# An antibody Fv against a Corynebacterium helix-turn-helix protein

The surface covered by the binder ran across short helices, the loops joining them and part of the C-terminal tail, mixing hydrophobic side chains with serines and charged residues. It belonged to a helix-turn-helix domain-containing protein from Corynebacterium, of which the sequence may be a single domain.

Target sequence: MTAKKSLTTTIPIAAELLGISVSSAYAAVRDGKFPTKVIQIGGRYVIPTKPLLDLIGLDELPTDDEPKAVA

Starting Fv: VH: EVQLVESGGALVQPGRSLRLSCAASGFTFSDNYMHWVRQAPGKGLEWVSGITLRSRVIGYADSVKGRFTISRDNAKNSLYLQVNSLRAEDTALYYCVKSENLSSPSELDPSDLHYWGQGTLVTVSS VL: DIVMTQFPLSLPVTPGEPASISCRSSQSPSPLKPLPFVDWYLQKPGQSPQLLIYLDSNRASGVPDRFSGSGSGTDFTLKISRVEAEDVGVYYCMQGLLPKTFGQGTRLEIK

Backbone model:
């Protein structure tokens, strides 16, 4: 069993994990208020996965068949 | 025009259960995070629960964990809250609330609690 | 949970005068957790709440520029430069991380 583990994720996925709207997440990034590190690569933003998971107390990204309750 | 219509509120005895529903229209329901927020008569606002568009993340206030269950049916444009083991302190007007439905920056307000319904009243009394 | 504490809880104001409402977030027991996002809502009498300010300082569409917000550390402030009769209602701050939490509310009234 091998699971591909992404080192970074996108703003829409990060918004879902944080329980905020995608619009709020983009605005937070633009305002420098996003709660974890944001890396700009060219014309797009990526969010390191580990700091984001650590913030919400999860070990791995939730899937469609294993939803996660964020504490 | 966005509309959120809550139903299922009733007067019930402590320890009983209810199922609250929210019928949504005027937007793409499946693209929106949804929430329940309650307000006891004459009191402040309390966020109760939230659910993301693909149900991967669900949150509950500590006061309702283990007793309330949020769910959504995207095919029916409906949000639900199963409220079990009701207590007097659960007496409140329960609002259905939607997030913004955008996947990218736009001219719309970026608020998690953007549109609010009119609420359905749950009264828990002996 | 992050506790949001508002003060004052009651705010009588003379029309045309400024008003200021404060909100303070509790510290997380974990030093690694970031500071909260803070939004402000107004609930006018008999109405559902409406968004005024998002992410500490951004006015929502249609909100007059007499409303402004700011935040530093755990301290957040909503200011009204010149109160009008239509501003009457209860103001709530909210932090937006899960679980979301509201302040107790500040009732603004005209003297």
């Amino acid at each position: 069993m091998t699971a591909k583990k992404s080192l970074t994720t996108t703003i829409p996925i990060a918004a879902e994990l944080l329980g905020i709207s995608v619009s709020s997440a983009y605005a937070a990034v633009r305002d420098g208020k996003f709660p974890t590190k944001v890396i700009q690569i060219g014309g797009r933003y990526v969010i390191p996965t580990k700091p984001l998971l650590d913030l919400i107390g999860l070990d791995e990204l939730p899937t469609d068949d294993e939803p996660k309750a964020v504490a | 025009e966005v509309q959120l219509v809550e139903s299922g509120g009733a007067l019930v005895q402590p320890g009983r259960s209810l199922r609250l529903s929210c019928a949504a229209s005027g937007f793409t329901f499946s693209d929106n995070y949804m929430h329940w927020v309650r307000q006891a008569p004459g009191k402040g606002l309390e966020w109760v629960s939230g659910i993301t568009l693909r149900s991967r993340v669900i949150g509950y206030a500590d006061s309702v964990k283990g007793r309330f269950t949020i769910s959504r049916d995207n095919a029916k444009n409906s949000l639900y809250l199963q409220v079990n083991s009701l207590r007097a302190e659960d007496t409140a007007l329960y609002y259905c609330v939607k997030s913004e439905n955008l996947s990218s920056p736009s001219e719309l307000d970026p608020s998690d609690l953007h549109y609010w319904g009119q609420g359905t009243l749950v009264t828990v009394s002996s | 949970d992050i506790v949001m504490t508002q003060f004052p809880l009651s705010l009588p104001v003379t029309p045309g005068e400024p008003a200021s409402i404060s909100c303070r977030s509790s510290q997380s027991p974990s030093p690694l957790k970031p500071l909260p996002f803070v939004d402000w809502y107004l609930q006018k009498p008999g109405q559902s709440p409406q968004l005024l300010i998002y992410l500490d300082s951004n006015r929502a569409s249609g909100v007059p520029d007499r409303f402004s917000g700011s935040g530093s550390g755990t301290d957040f402030t909503l200011k009204i430069s010149r109160v009008e009769a239509e501003d009457v209602g209860v103001y709530y701050c909210m932090q937006g991380l899960l679980p979301k939490t509201f302040g107790q509310g500040t009732r603004l009234e005209i003297k």

No binding measurements lie behind these pages, and every structure and outcome was predicted. Binder residues are labelled HC (heavy chain) or LC (light chain), and unlabelled residues belong to the target. Numbering is sequential along each chain. Each trial was built on, and compared with, the best design so far, called the working design.

## The heavy-chain loops

In trial 1, the affinity of the HC S99D variant was estimated to be higher than that of the starting design. The serine, in CDR-H3, had made no steady contact, whereas aspartate packed against S21. HC L102 also reached S23, although HC P110 lost a hydrogen bond to S24. A slightly longer polar side chain plausibly suited this serine-rich patch, and the mutation was kept.

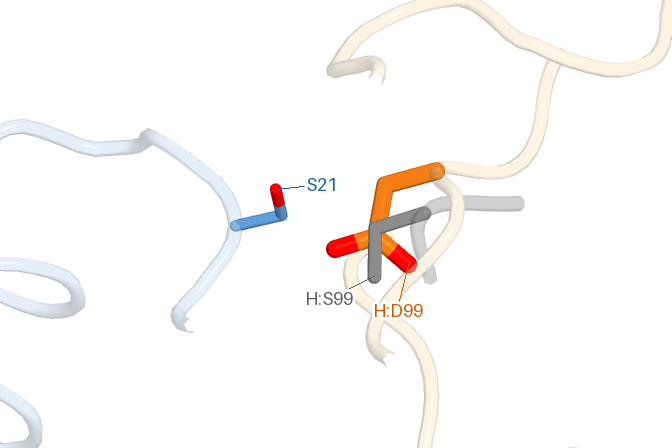
HC S99D beside S21, with the old side chain in gray, the new one in orange and target residues in blue. In every panel, a dashed line is a polar contact in that particular model; the text counts only contacts that most of the models share.

Trial 2 combined HC Y33N, R56W and S103E, and the variant ranked above the working design for predicted binding. In CDR-H2, HC R56 had formed salt bridges with E16 and D64. Tryptophan gave these up but added packing on I13 and P62 and a hydrogen bond to D64, suggesting that a broad ring suited this partly hydrophobic site. HC N33 traded the tyrosine's contacts for a hydrogen bond to the I20 backbone, while HC E103 only grazed V22 and Y26. All three were carried forward, their separate contributions unknown.

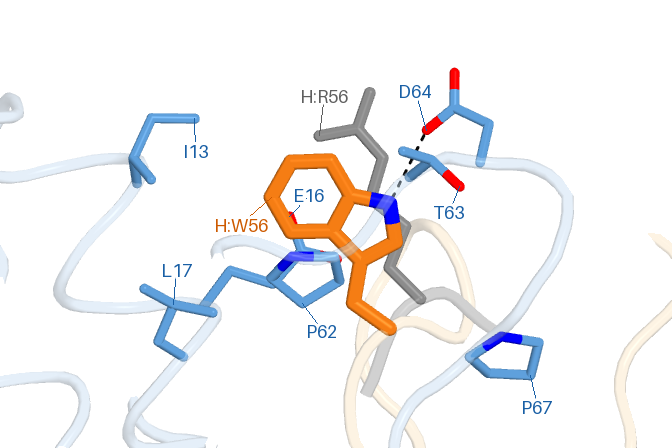
HC R56W among I13, E16, L17, P62, T63, D64 and P67.

In trial 3, the HC D99V and E100L variant performed far worse in prediction than the working design. HC D99 had rested on S21, and HC E100 had hydrogen-bonded through its backbone to S21 and S23. The variant could not be placed reliably on the target. Swapping two acids for hydrophobic residues may have unsettled the loop against this polar patch, and both mutations were dropped.

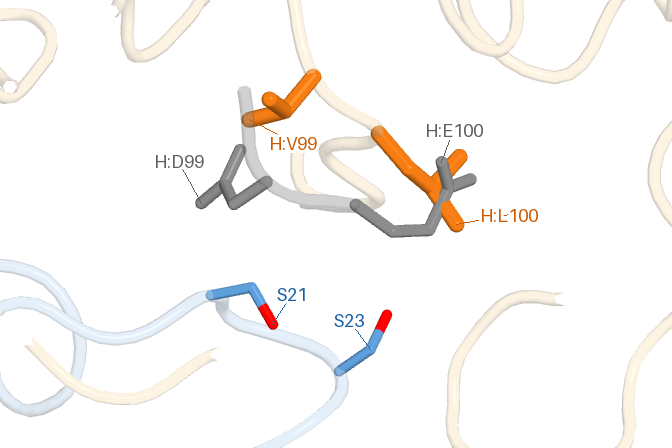
HC D99V and E100L with S21 and S23.

Trial 4 changed the binder by HC S55F, G59F and D112Y, and what followed was an impairment of modelled binding. The phenylalanines found new packing, HC F55 on P67 and HC F59 on G19 and V70. However, HC D112 had packed on I20 and hydrogen-bonded to S21 and S24, and tyrosine kept none of this. Peripheral packing apparently did not repay the loss of a compact polar network, so the set was discarded.

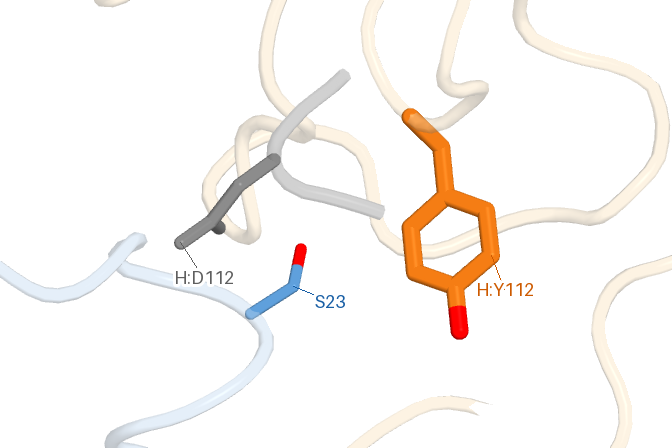
HC D112Y near S23, with the old binder laid onto the new pose.

With HC R54Y, N101H and P110G applied in trial 5, predicted binding was reduced. HC Y54 still packed on E16 but, being uncharged, lost the arginine's salt bridge. HC H101 stayed against V22 without the asparagine's hydrogen bond to its backbone, and HC G110 merely brushed S23, S24 and A27, where proline had packed. Any of these losses could have mattered, and none of the mutations was kept.

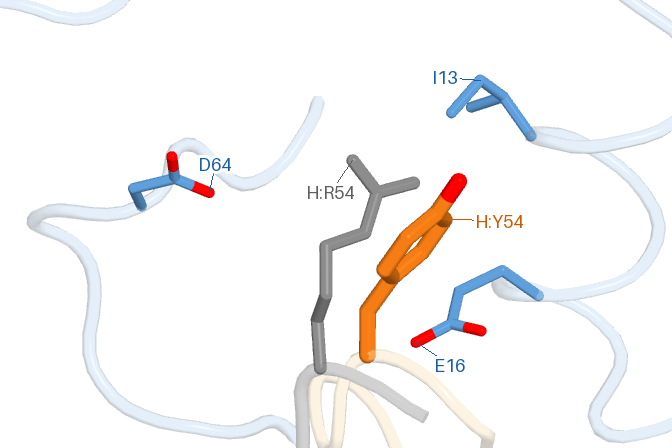
HC R54Y with I13, E16 and D64.

## The light-chain side of the interface

Trial 6 tested LC Y54M, N58I and G96D. The computed verdict was a large loss. LC N58, in CDR-L2, had hydrogen-bonded to R30 and D31, which an isoleucine side chain cannot do. Framework residue LC Y54 had lightly touched A27 and R30, and the new aspartate put a charge where LC G96 had skimmed the hydrophobic I20. No dependable complex emerged to help separate these possible causes, and the working design stood.

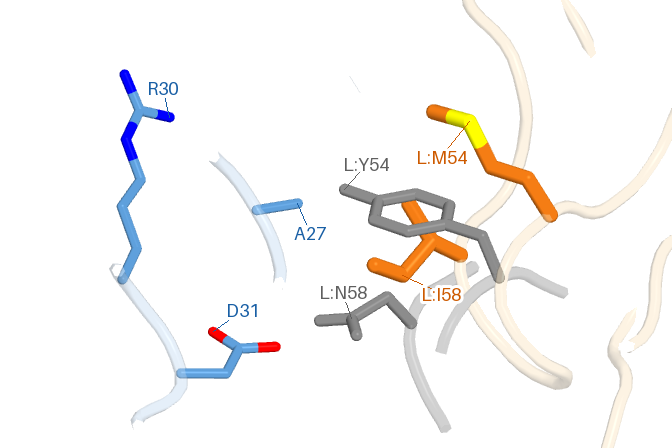
LC N58I and Y54M with A27, R30 and D31.

In trial 7, the affinity of the variant carrying HC L53P with LC L97K and L98M was estimated to exceed that of the working design. HC P53 packed on E16 as leucine had, while both CDR-L3 positions loosened their contacts, with I20 and G19 respectively. Nearby, HC R54 gained a salt bridge to D64, and HC W56 added packing on L17 while losing its hydrogen bond to D64. Proline may have helped by shaping CDR-H2. All three mutations joined the working design.

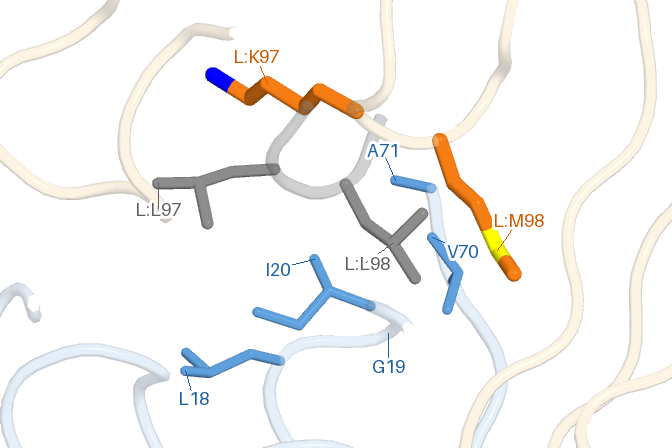
LC L97K and L98M with L18, G19, I20, V70 and A71.

## The acidic patch and the helix under CDR-H3

Trial 8 introduced HC R54K, HC E103M and LC L32F, and the variant ranked far below the working design for predicted binding. HC R54 had bridged both E16 and D64, whereas lysine, with its smaller charged group, held only E16. HC M103 moved to P12, giving up the glutamate's packing on Y26 and backbone hydrogen bond to R30. LC F32 packed more closely on the target's L55, apparently too little to compensate. The set was dropped.

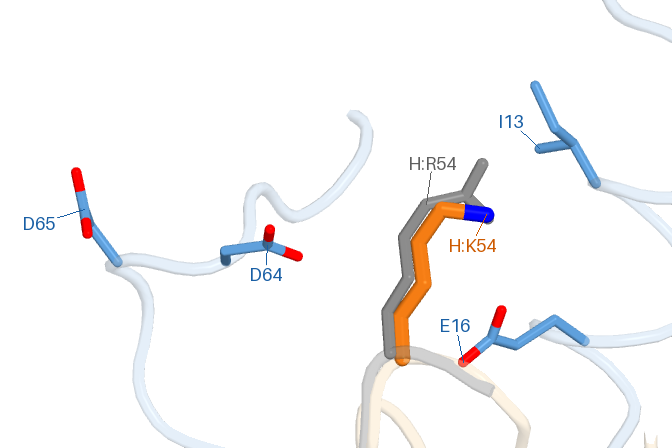
HC R54K with I13, E16, D64 and D65.

In trial 9, the HC S104E variant performed far worse in prediction than the working design. Serine had only brushed R30, and glutamate only brushed Y26. Its neighbours changed more: HC E103 lost Y26 and R30, and HC E100 lost its packing on S23, although HC P105 and P110 gained contacts. A larger, charged residue probably rearranged CDR-H3, and serine was retained.

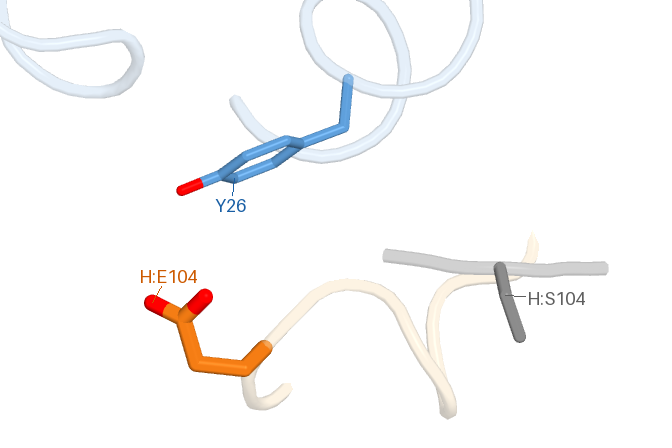
HC S104E near Y26, with the old binder laid onto the new pose.

Trial 10 changed the binder by HC L102T and S104E together, and the result was impaired binding in the model. HC E104 made no steady contact, HC T102 lacked the leucine's backbone hydrogen bond to S23, and HC E103 again lost its bond to R30. The decline was milder than with HC S104E alone, hinting that threonine offset some of the cost. The pair was not kept.

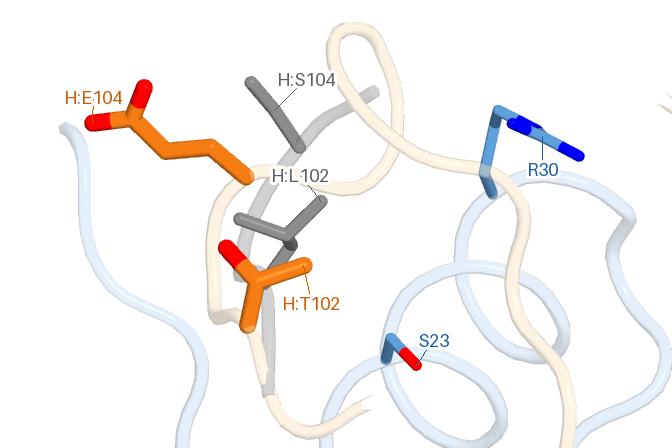
HC L102T and S104E with S23 and R30.

## CDR-H2 around E16, and neighbouring loops

With HC W56Y applied in trial 11, predicted binding was greatly reduced. Tryptophan had packed on I13, E16, L17 and P62 and hydrogen-bonded to the T63 backbone. With tyrosine, the prediction settled on no trustworthy arrangement. Because this was a single mutation, it suggested that aromatic character alone was insufficient and that the site needed the indole's size and shape. Tryptophan stayed.

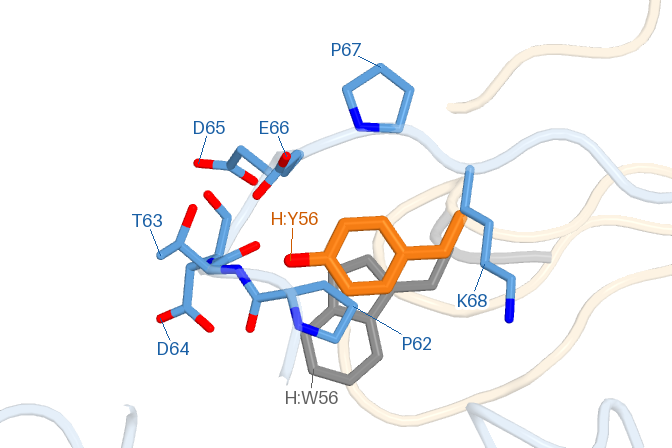
HC W56Y beside target residues P62 to K68, with the variant laid onto the earlier design's pose.

Trial 12 tested HC T52R and LC P34Q. The computed verdict was a heavy loss. HC T52 had both packed on and hydrogen-bonded to E16, while LC P34 had no steady contact. The variant's position on the target was left uncertain. Arginine might seem a natural partner for glutamate, but it may have been too long for this close-fitting position, and removing the proline could also have disturbed CDR-L1. Neither was adopted.

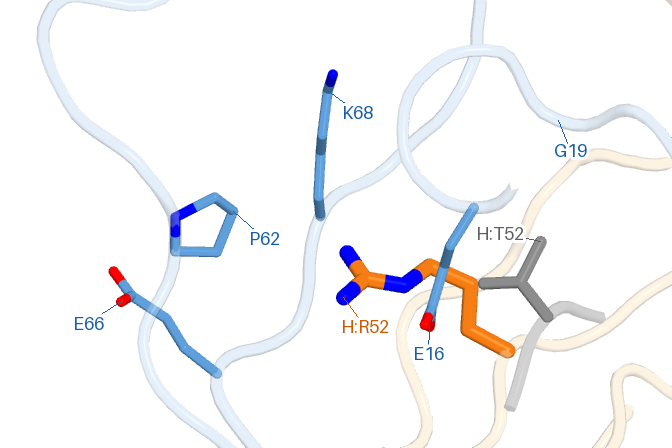
HC T52R with E16, G19, P62, E66 and K68, with the variant laid onto the earlier design's pose.

In trial 13, the affinity of the HC N32Y and L102T variant was estimated to be far below that of the working design. Neither residue at HC 32, in CDR-H1, made steady contact. HC T102 kept the backbone hydrogen bond to S23 and added packing there. The contacts did not explain the decline, and the pair was discarded.

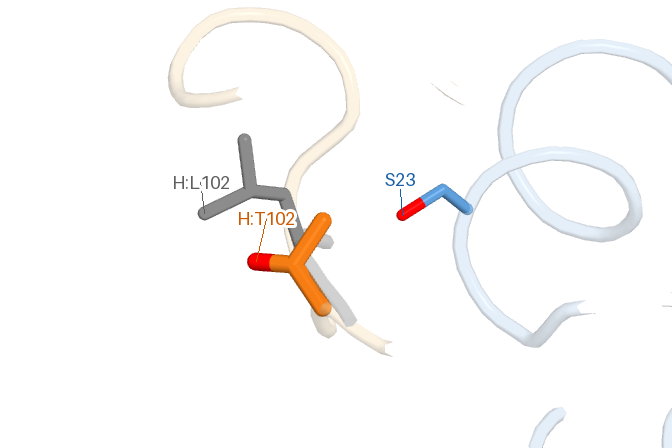
HC L102T beside S23.

Trial 14 made the reversion HC P53L, which ranked below the working design for predicted binding. Both residues packed on E16, and no other contact changed. Proline's advantage therefore probably came from its restraint of the CDR-H2 backbone, and it had likely contributed to the gain in trial 7. It remained in place.

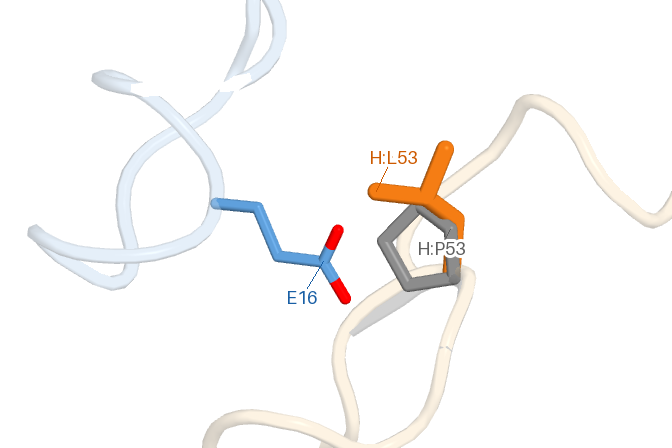
HC P53L beside E16.

In trial 15, the HC P53V and V57L variant performed worse in prediction than the working design. HC V53 still packed on E16 but, like leucine, lacked proline's ring. HC V57 had packed on L17, whereas the larger leucine made only glancing contacts from E16 to G19. Extra bulk had brought no closer fit, and both mutations were dropped.

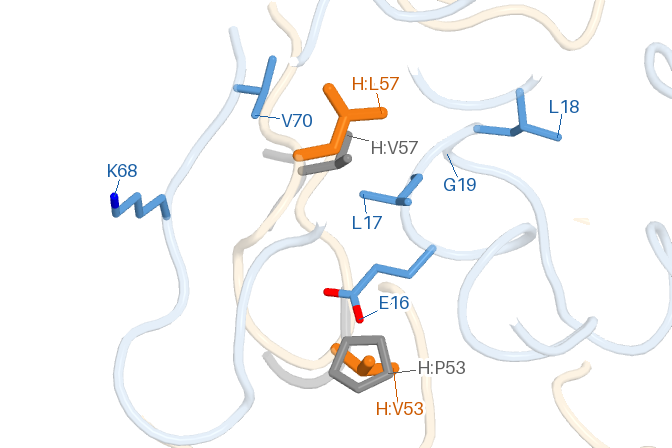
HC P53V and V57L with E16, L17, L18, G19, K68 and V70.

## CDR-L1 and the margins of the interface

Trial 16 changed the binder by HC L102T and LC P36L, and what followed was an enhancement of modelled binding. HC T102 preserved the backbone hydrogen bond to S23, and LC 36 made no steady contact before or after. Around it, however, LC P34 gained packing on the target's L55, LC L35 on I20 and LC F37 on S24. Removing this proline may have let CDR-L1 settle onto the target, although neither mutation was tested alone. Both were carried forward.

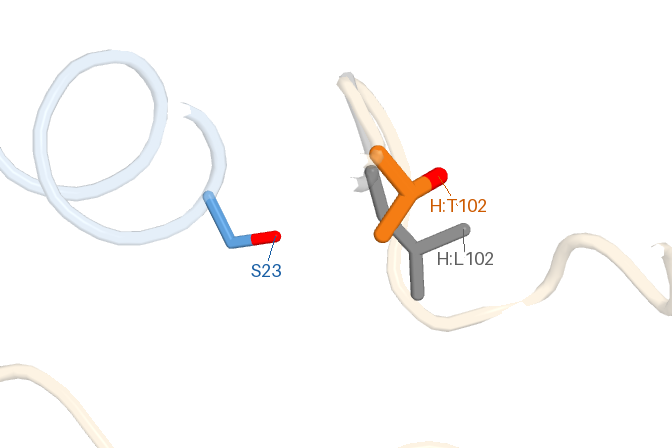
HC L102T with the target's S23.

With HC S55D, HC E103D and LC S57P applied in trial 17, predicted binding fell sharply. HC D55 packed on K68, which serine had only grazed. HC D103, one carbon shorter than glutamate, lost Y26 and R30, and LC P57 lost a faint contact with D31. Two salt bridges also disappeared, HC R54 with D64 and LC D56 with K33. The cost was plausibly shared among these sites, and the set was rejected.

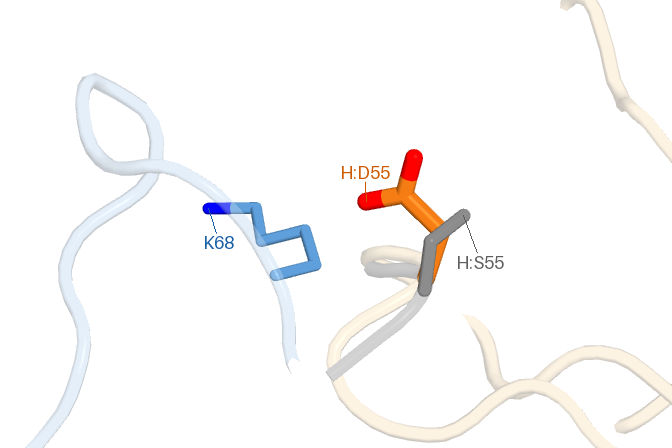
HC S55D beside K68.

Trial 18 tested LC P34G. The computed verdict was a large loss. Proline had packed on the target's P35 and L55, while glycine made no steady contact. LC F37 also lost S24, and HC E103 lost its bond to R30. Proline probably supplied both hydrophobic surface and loop rigidity, so it was retained.

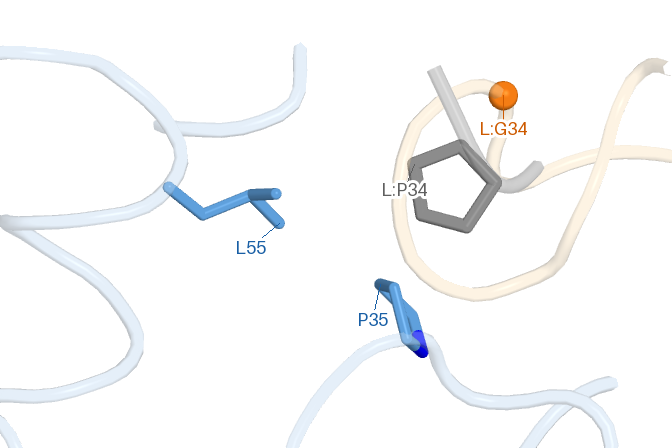
LC P34G with the target's P35 and L55.

## What the target asked of a binder

The best design overall came from trial 16 and carried HC Y33N, L53P, R56W, S99D, L102T and S103E with LC P36L, L97K and L98M. Its predicted binding was far better than that of the starting design, and its interface was modelled with confidence.

Final Fv: VH: EVQLVESGGALVQPGRSLRLSCAASGFTFSDNNMHWVRQAPGKGLEWVSGITPRSWVIGYADSVKGRFTISRDNAKNSLYLQVNSLRAEDTALYYCVKDENTESPSELDPSDLHYWGQGTLVTVSS VL: DIVMTQFPLSLPVTPGEPASISCRSSQSPSPLKPLLFVDWYLQKPGQSPQLLIYLDSNRASGVPDRFSGSGSGTDFTLKISRVEAEDVGVYYCMQGKMPKTFGQGTRLEIK

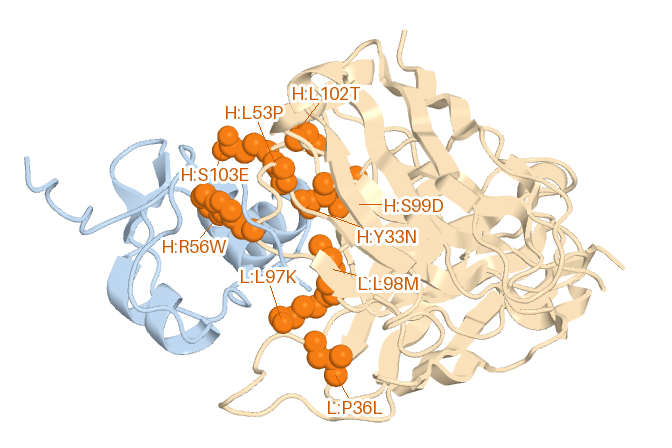
The final complex, with the target in pale blue, the binder in pale orange and side chains that differ from the start as orange spheres.

Around E16, the predictions favored a closely fitted CDR-H2: a small hydrogen-bonding threonine at HC 52, proline at HC 53, an arginine at HC 54 bridging E16 and D64, tryptophan at HC 56 over I13, L17 and P62, and valine at HC 57. From S21 to R30, they favored a polar CDR-H3, with aspartate at HC 99, glutamate at HC 100 and 103, and a small serine at HC 104. On the light chain, they favored hydrophobic packing by LC P34, L35 and F37, with LC D56 paired to K33 and LC N58 hydrogen-bonded to R30 and D31.

The clearest changes to avoid, each predicted to be harmful alone, were HC W56Y, HC P53L, HC S104E and LC P34G. Combined mutations also argued, less decisively, against replacing polar contacts with hydrophobic bulk or shortening HC R54 and E103.